Mutating a minibinder against a head-to-tail stopper

The surface this binder covers is a largely hydrophobic helix near the target's N terminus, bordered by a short stretch of strand and by loops carrying charged side chains. The target is the head-to-tail stopper from unclassified Dolichocephalovirinae, and the binder is a three-helix protein of 66 residues. All structures and binding effects described here are predicted by computer, and none has been measured.

Target sequence: MRAILRRAIRQAFLALGDIPVKATYKVKTSDSVYDPETGTSSTPSQLIDLPLVAFTRFTVKEMDRDPKIAAKDVKVLFPMEDLGREPSEDDTVIDNKGREWEIVRVLGEPSEQLGMLQCRLS

Starting binder: SDESERAQLALLERIISAIADILRQRGRTEKVDRFLSRAREIMRSKPPDEVLDAILELLDEFAKDD

Predicted complex (target, then binder):
Amino acid sequence: MRAILRRAIRQAFLALGDIPVKATYKVKTSDSVYDPETGTSSTPSQLIDLPLVAFTRFTVKEMDRDPKIAAKDVKVLFPMEDLGREPSEDDTVIDNKGREWEIVRVLGEPSEQLGMLQCRLS
Amino acid sequence: SDESERAQLALLERIISAIADILRQRGRTEKVDRFLSRAREIMRSKPPDEVLDAILELLDEFAKDD
Repeated sequence: MRAILRRAIRQAFLALGDIPVKATYKVKTSDSVYDPETGTSSTPSQLIDLPLVAFTRFTVKEMDRDPKIAAKDVKVLFPMEDLGREPSEDDTVIDNKGREWEIVRVLGEPSEQLGMLQCRLS
Repeated sequence: SDESERAQLALLERIISAIADILRQRGRTEKVDRFLSRAREIMRSKPPDEVLDAILELLDEFAKDD
């Protein structure tokens, strides 16, 4: 049953033709790593390739209903199975042109199969 | 079960809506009209246990349509 829904989501993205793009999901971890060669600390990042990501605008109706959505925000959609983890507001999405998009909110849905994020350029 | 079927139908409606919104925003109005017309007929005319397979077949067809 869940496999057929994952296939339906995959086929839905393919039905969009050339609209979806490859993007990178950047996971920000909370643990710092000390680098003894430089004497500095850094927070490591994990990069996850997302092969099928649609960047779209919120509709006028959506913006009218939710004052937290700014006109410059984008809705980022992708098959959740490609991420393999729960998305977080601490993370960022890097589009196919190298632009970094901050995750403002994770737009939940009960099935956890369609990824939906409200994003804003850094 | 009935809860599982309702959850699946709700996801399908979100997928259909998302596809329609994206296609419309990119100016592919004829494709979105064909897709929505056929998806709505499936949702209206078929029993709930047949809707998922029918929508998947529709999506397969539209995935091949450039």

At the start, the binder's first helix lays Leu11, Ile15, Ile19, Ile22 and Leu23 along target Leu5, Ile9, Ala12 and Leu16. Its third helix covers the neighboring strip, from target Ile4 to Leu14. Every mutation is in the binder, and each variant is made from and compared with the template, the best design so far.

L11V+D21S+R28Q ranks lower than the starting design, which remains the template. Beforehand, binder Leu11 rests on target Leu5 and Gln113, binder Asp21 grazes target Thr59, and binder Arg28 forms a salt bridge with target Asp18. The variant cannot be placed reliably on the target, so lost packing and charge pairing are only possible explanations.

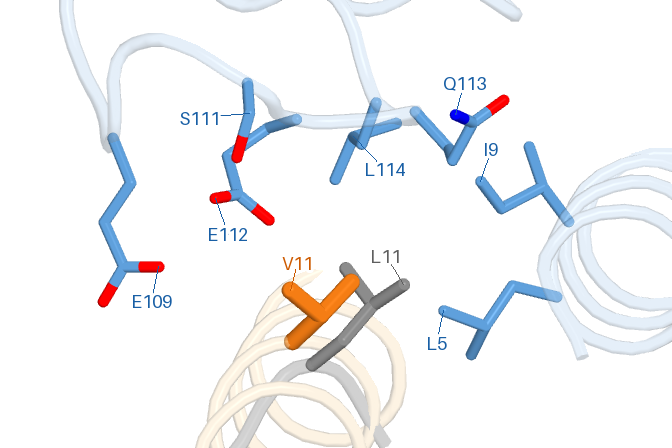
L11V is shown near target Leu5 and Gln113, with the old side chain gray, the new one orange and target residues blue. Throughout, dashed lines are the polar contacts of just the one model drawn; the discussion ignores those that don't recur across predictions.

I15L gives a predicted gain and is carried forward. Isoleucine touches target Ile9, whereas leucine also reaches target Ala12 and Leu114. The two side chains are the same size, so moving the branch farther from the backbone probably gives a better fit to this hydrophobic patch.

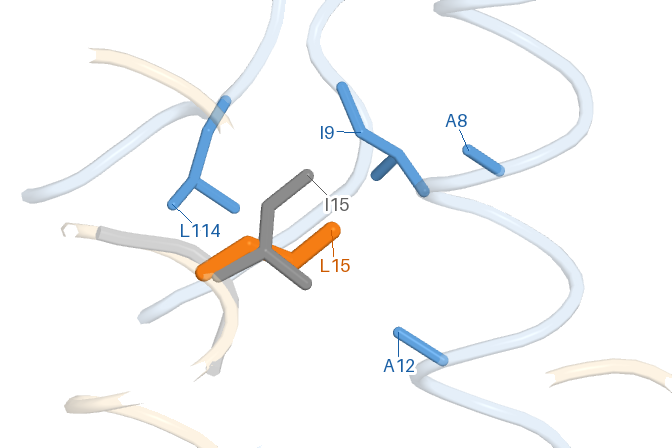
I15L is shown with target Ala8, Ile9, Ala12 and Leu114.

R28M+L59Y is strongly disfavored by the calculation and yields no dependable complex. Methionine cannot keep the salt bridge to target Asp18, and tyrosine may be too bulky where binder Leu59 meets target Ala8, Gln11 and Ala12. Either mutation could be responsible.

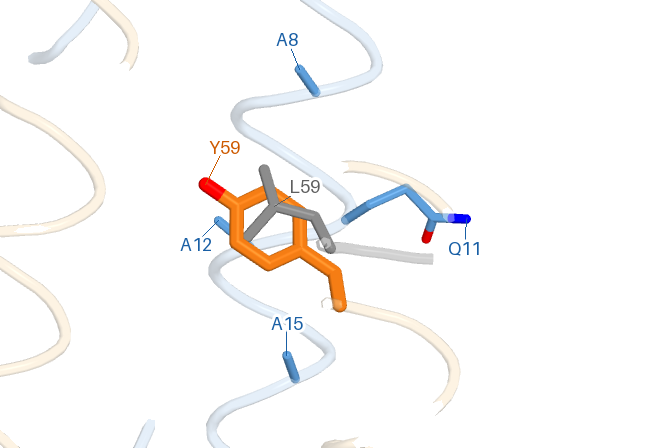
L59Y appears beside target Ala8, Gln11, Ala12 and Ala15.

L15F+L59N+A63M brings a large predicted loss. A ring replaces the binder leucine against target Ile9, Ala12 and Leu114, a polar amide replaces binder Leu59, and a long side chain replaces the alanine against target Leu14. Crowding and lost hydrophobic contact are plausible, but the variant's position on the target is uncertain.

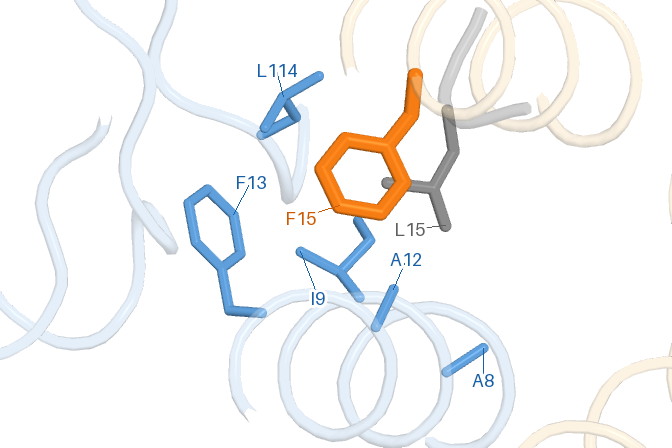
L15F is drawn among target Ile9, Ala12, Phe13 and Leu114.

Q8L+I22A+L56E ranks far lower. Binder residue 8 loses target Met1, and shrinking binder Ile22 gives up target Ile19 and Thr56. Binder Glu56 leaves target Ile4 and pairs with target Arg7, while binder Asp60 loses its bonds to target Arg7 and Gln11. The new salt bridge apparently just displaces an old one, as packing is lost.

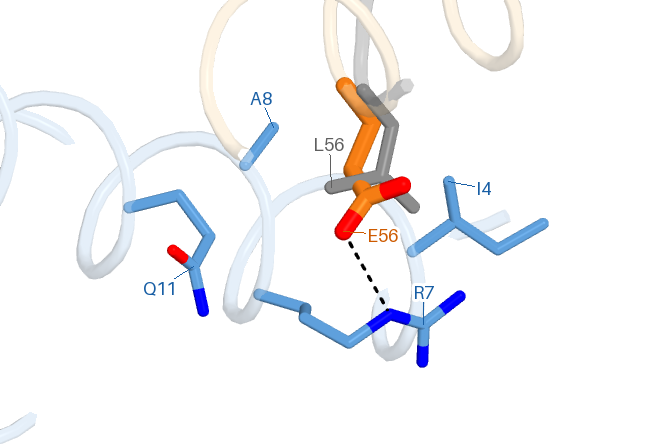
L56E is shown with target Ile4, Arg7, Ala8 and Gln11.

F62M+D66N produces a large predicted gain and becomes the template. Binder Phe62 only brushes target Ala15, but methionine settles against it. Binder Asp66 has no lasting partner, whereas asparagine hydrogen-bonds to the backbone of target Leu14 and Ala15 and touches target Gly17. Unlike aspartate, its amide can donate hydrogen bonds, which likely suits the exposed carbonyls at the end of the target helix. Elsewhere, binder Leu11 gains contact with target Glu112.

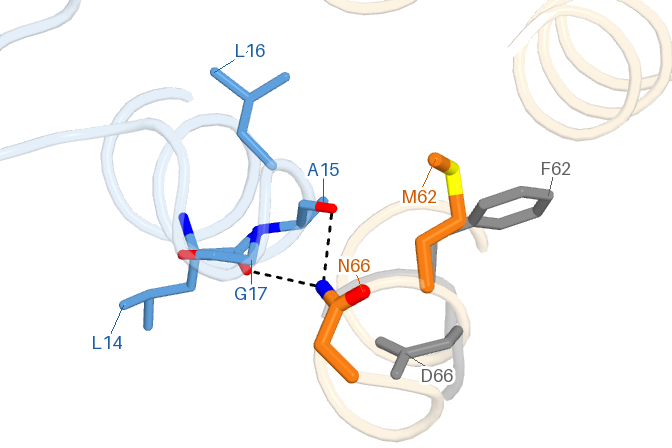
D66N and F62M appear with target Leu14, Ala15, Leu16 and Gly17.

The calculation disfavors I19V+M62F. Binder Val19 keeps target Ala12 and adds target Leu16, but the restored Phe62 hardly reaches target Ala15, and binder Leu11 loses target Glu112. This suggests that methionine contributes at position 62, although the valine may share the blame.

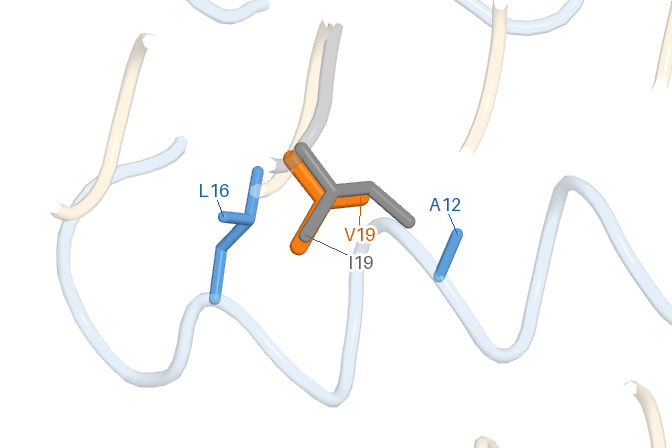
I19V is shown beside target Ala12 and Leu16.

With L59Y+M62F+A63M, the predicted loss is large. All three positions keep their partners, and binder Met63 adds target Ala15. On the binder's first helix, however, Leu15 loses target Leu114 and Arg14 loses a salt bridge to target Glu112. Extra bulk on one helix may shift how the other sits.

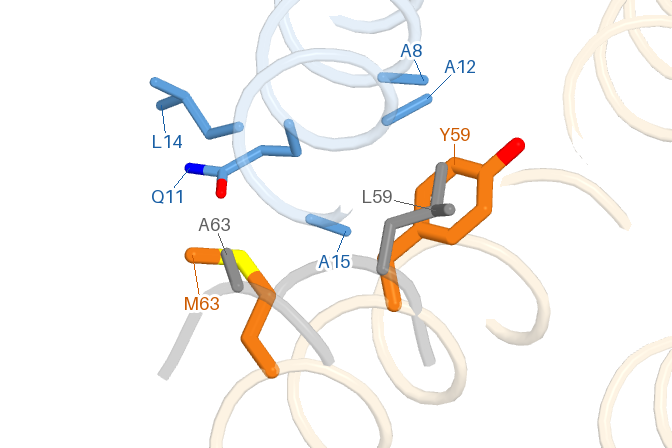
L59Y and A63M are drawn with target Ala8, Gln11, Ala12, Leu14 and Ala15.

L23W ranks lower. Tryptophan keeps the leucine's contact with target Leu16 and extends to target Ala15, which binder Met62 then loses and binder Ala63 gains. The large ring may be competing for space that the methionine already fills well.

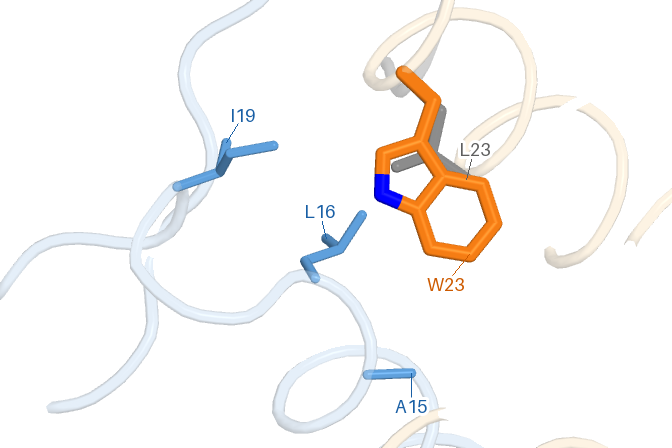
L23W appears with target Ala15, Leu16 and Ile19.

L15I+N66D is strongly disfavored. Both mutations restore starting residues: binder Ile15 no longer reaches target Ala12 or Leu114, and binder Asp66 drops the backbone hydrogen bonds. Binder Met62 also slips off target Ala15. The result agrees with the earlier gains, without showing how the cost divides.

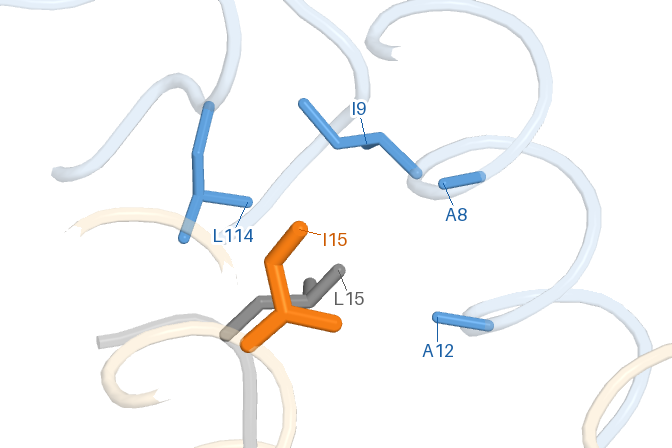
L15I is shown among target Ala8, Ile9, Ala12 and Leu114.

D21E+P48V leaves the ranking about level and is not kept. Binder Asp21 lies near the like charge of target Glu62, while glutamate leans on target Thr59. Any benefit may be offset by binder Gln25 losing its hydrogen bond to target Thr56. Neither residue at binder position 48 steadily engages the target.

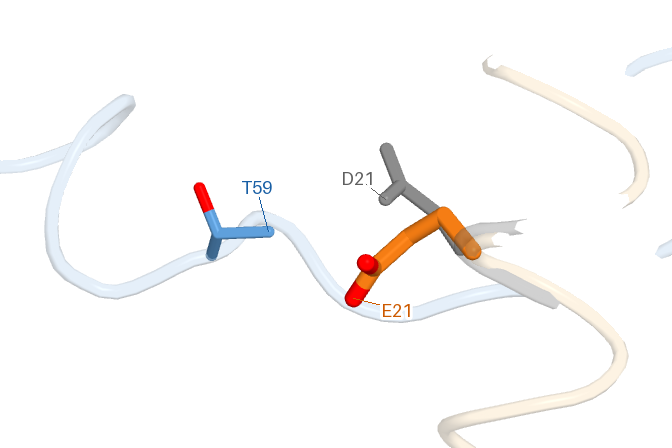
D21E is drawn next to target Thr59.

L11F makes little predicted difference, so the template stands. The ring keeps target Leu5 and exchanges target Glu112 for Ile9, while binder Leu15 trades target Leu114 for Ala8. These exchanges seem to balance.

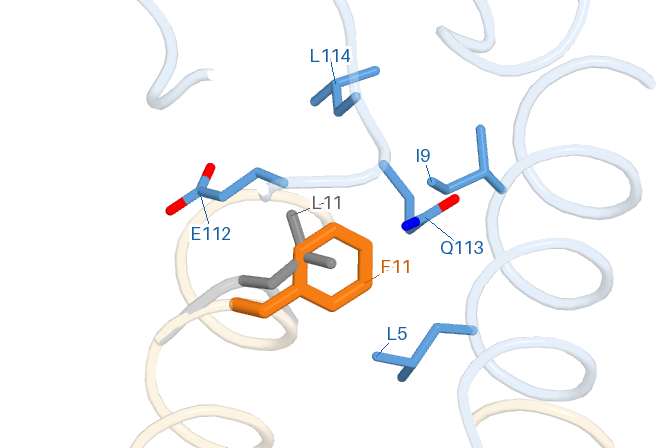
L11F appears with target Leu5, Ile9, Glu112 and Leu114.

L11A+R14L+L59P ranks far lower, and no trustworthy arrangement of the complex emerges. Alanine removes most of the side chain covering target Leu5, and leucine cannot form binder Arg14's salt bridge to target Glu112. Proline, lacking a backbone amide hydrogen, may also distort the binder's third helix.

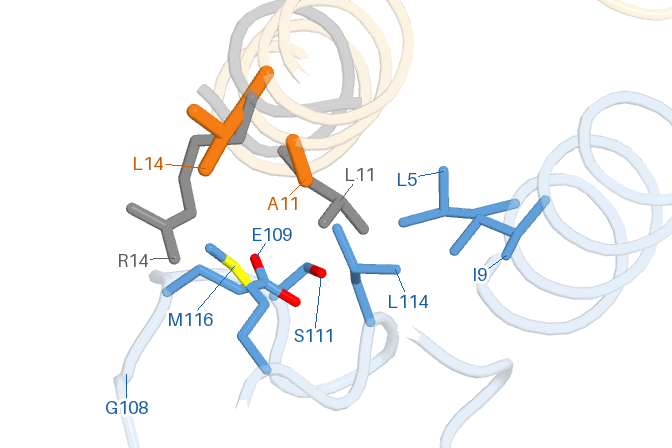
L11A and R14L are shown near target Leu5, Ile9, Glu109 and Leu114.

L11F+L56I+D60S is favored by the calculation and becomes the template. Binder Phe11 contacts target Leu5, Ile9 and Ser111, and binder Ile56 exchanges target Gln11 for Ile4. Binder Ser60 gives up the salt bridge to target Arg7 but keeps the hydrogen bond to target Gln11. Binder Arg14 switches from target Glu112 to Glu109 and Pro110, while binder Leu15 leaves target Ile9 and Leu114 for Ala8. Since L11F alone is neutral, the gain presumably depends on one or both accompanying mutations, perhaps together with the ring.

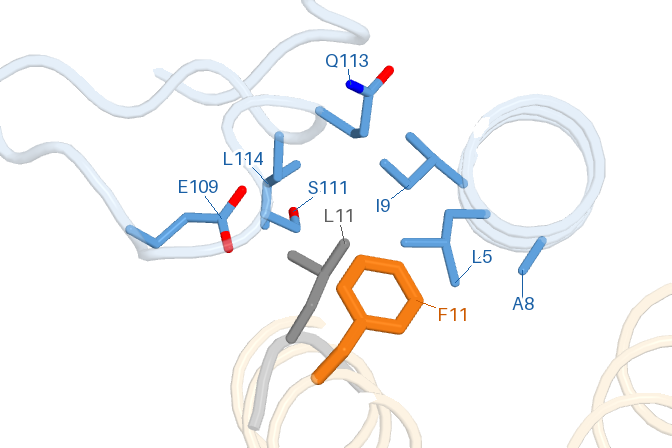
L11F is drawn among target Leu5, Ile9, Glu109 and Ser111.

F11W+I22Q+L23V causes a large predicted loss, leaving the binding geometry unresolved. Tryptophan may overfill the site beside target Leu5 and Ile9, glutamine brings polarity where isoleucine meets target Leu16 and Ile19, and valine shortens the reach toward target Leu16. Their effects cannot be separated.

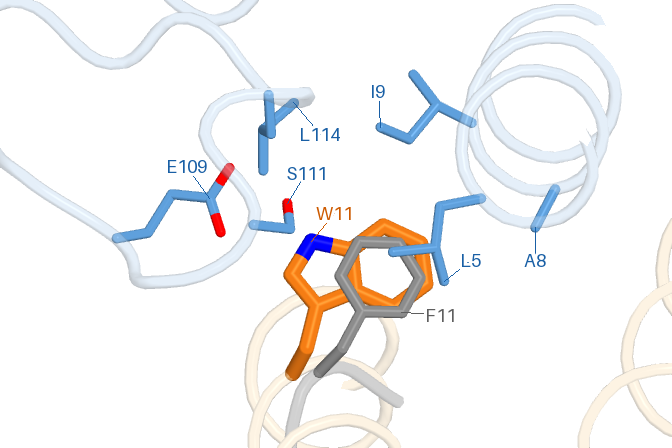
F11W appears beside target Leu5, Ala8, Ile9 and Ser111.

S60N ranks about the same, and serine stays. The hydrogen bond to target Gln11 fades to a glancing contact, binder Leu59 gains target Ala15, and binder Ile19 loses target Leu16. That hydrogen bond therefore seems dispensable here.

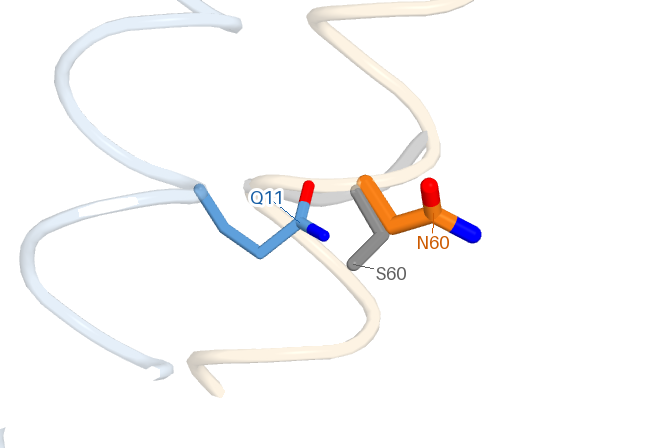
S60N is shown with target Gln11.

The calculation strongly disfavors L23H. Histidine still touches target Leu16 and hydrogen-bonds to the backbone of target Ala15, but binder Lys31 loses its own bond there. The variant probably pays for placing a polar ring against a hydrophobic surface while merely replacing an existing hydrogen bond.

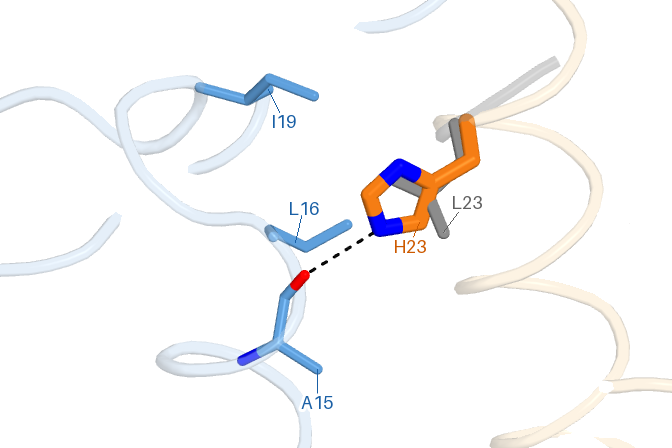
L23H is drawn with target Ala15, Leu16 and Ile19.

The best design overall carries L11F+I15L+L56I+D60S+F62M+D66N. It ranks far higher than the start, and its interface is predicted with confidence.

Final binder: SDESERAQLAFLERLISAIADILRQRGRTEKVDRFLSRAREIMRSKPPDEVLDAIIELLSEMAKDN

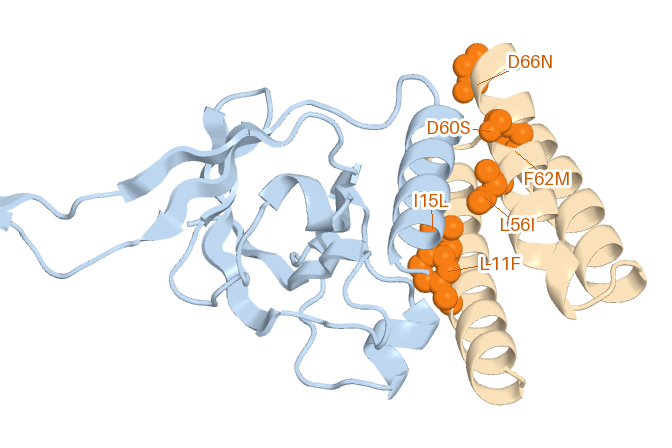
The final complex is shown with the target pale blue, the binder pale orange and side chains that differ from the start as orange spheres.

The predictions favor a binder that covers this target's helix with closely fitted hydrophobic side chains. On the binder's first helix, that means leucine at 15 and 23, isoleucine at 19 and 22, and phenylalanine or leucine at 11. On its third, Ile56, Leu59, Met62 and Ala63 follow the target from Ile4 to Ala15. The preferences at 15 and 23 rest on single mutations, while most others are inferred from combinations.

Around this core, the favored design keeps its polar groups at the edges. Binder Asn66 and Lys31 meet the backbone at the end of the target helix, binder Gln25 and Arg26 bond to target residues 55 to 57, and binder Arg14 and Arg28 pair with target Glu109 and Asp18. Binder position 60 accepts serine or asparagine. The predictions argue against tryptophan or histidine at 23 and, less directly, against a small or polar residue at 22, replacing Leu59, added bulk at 63, or aspartate at 66.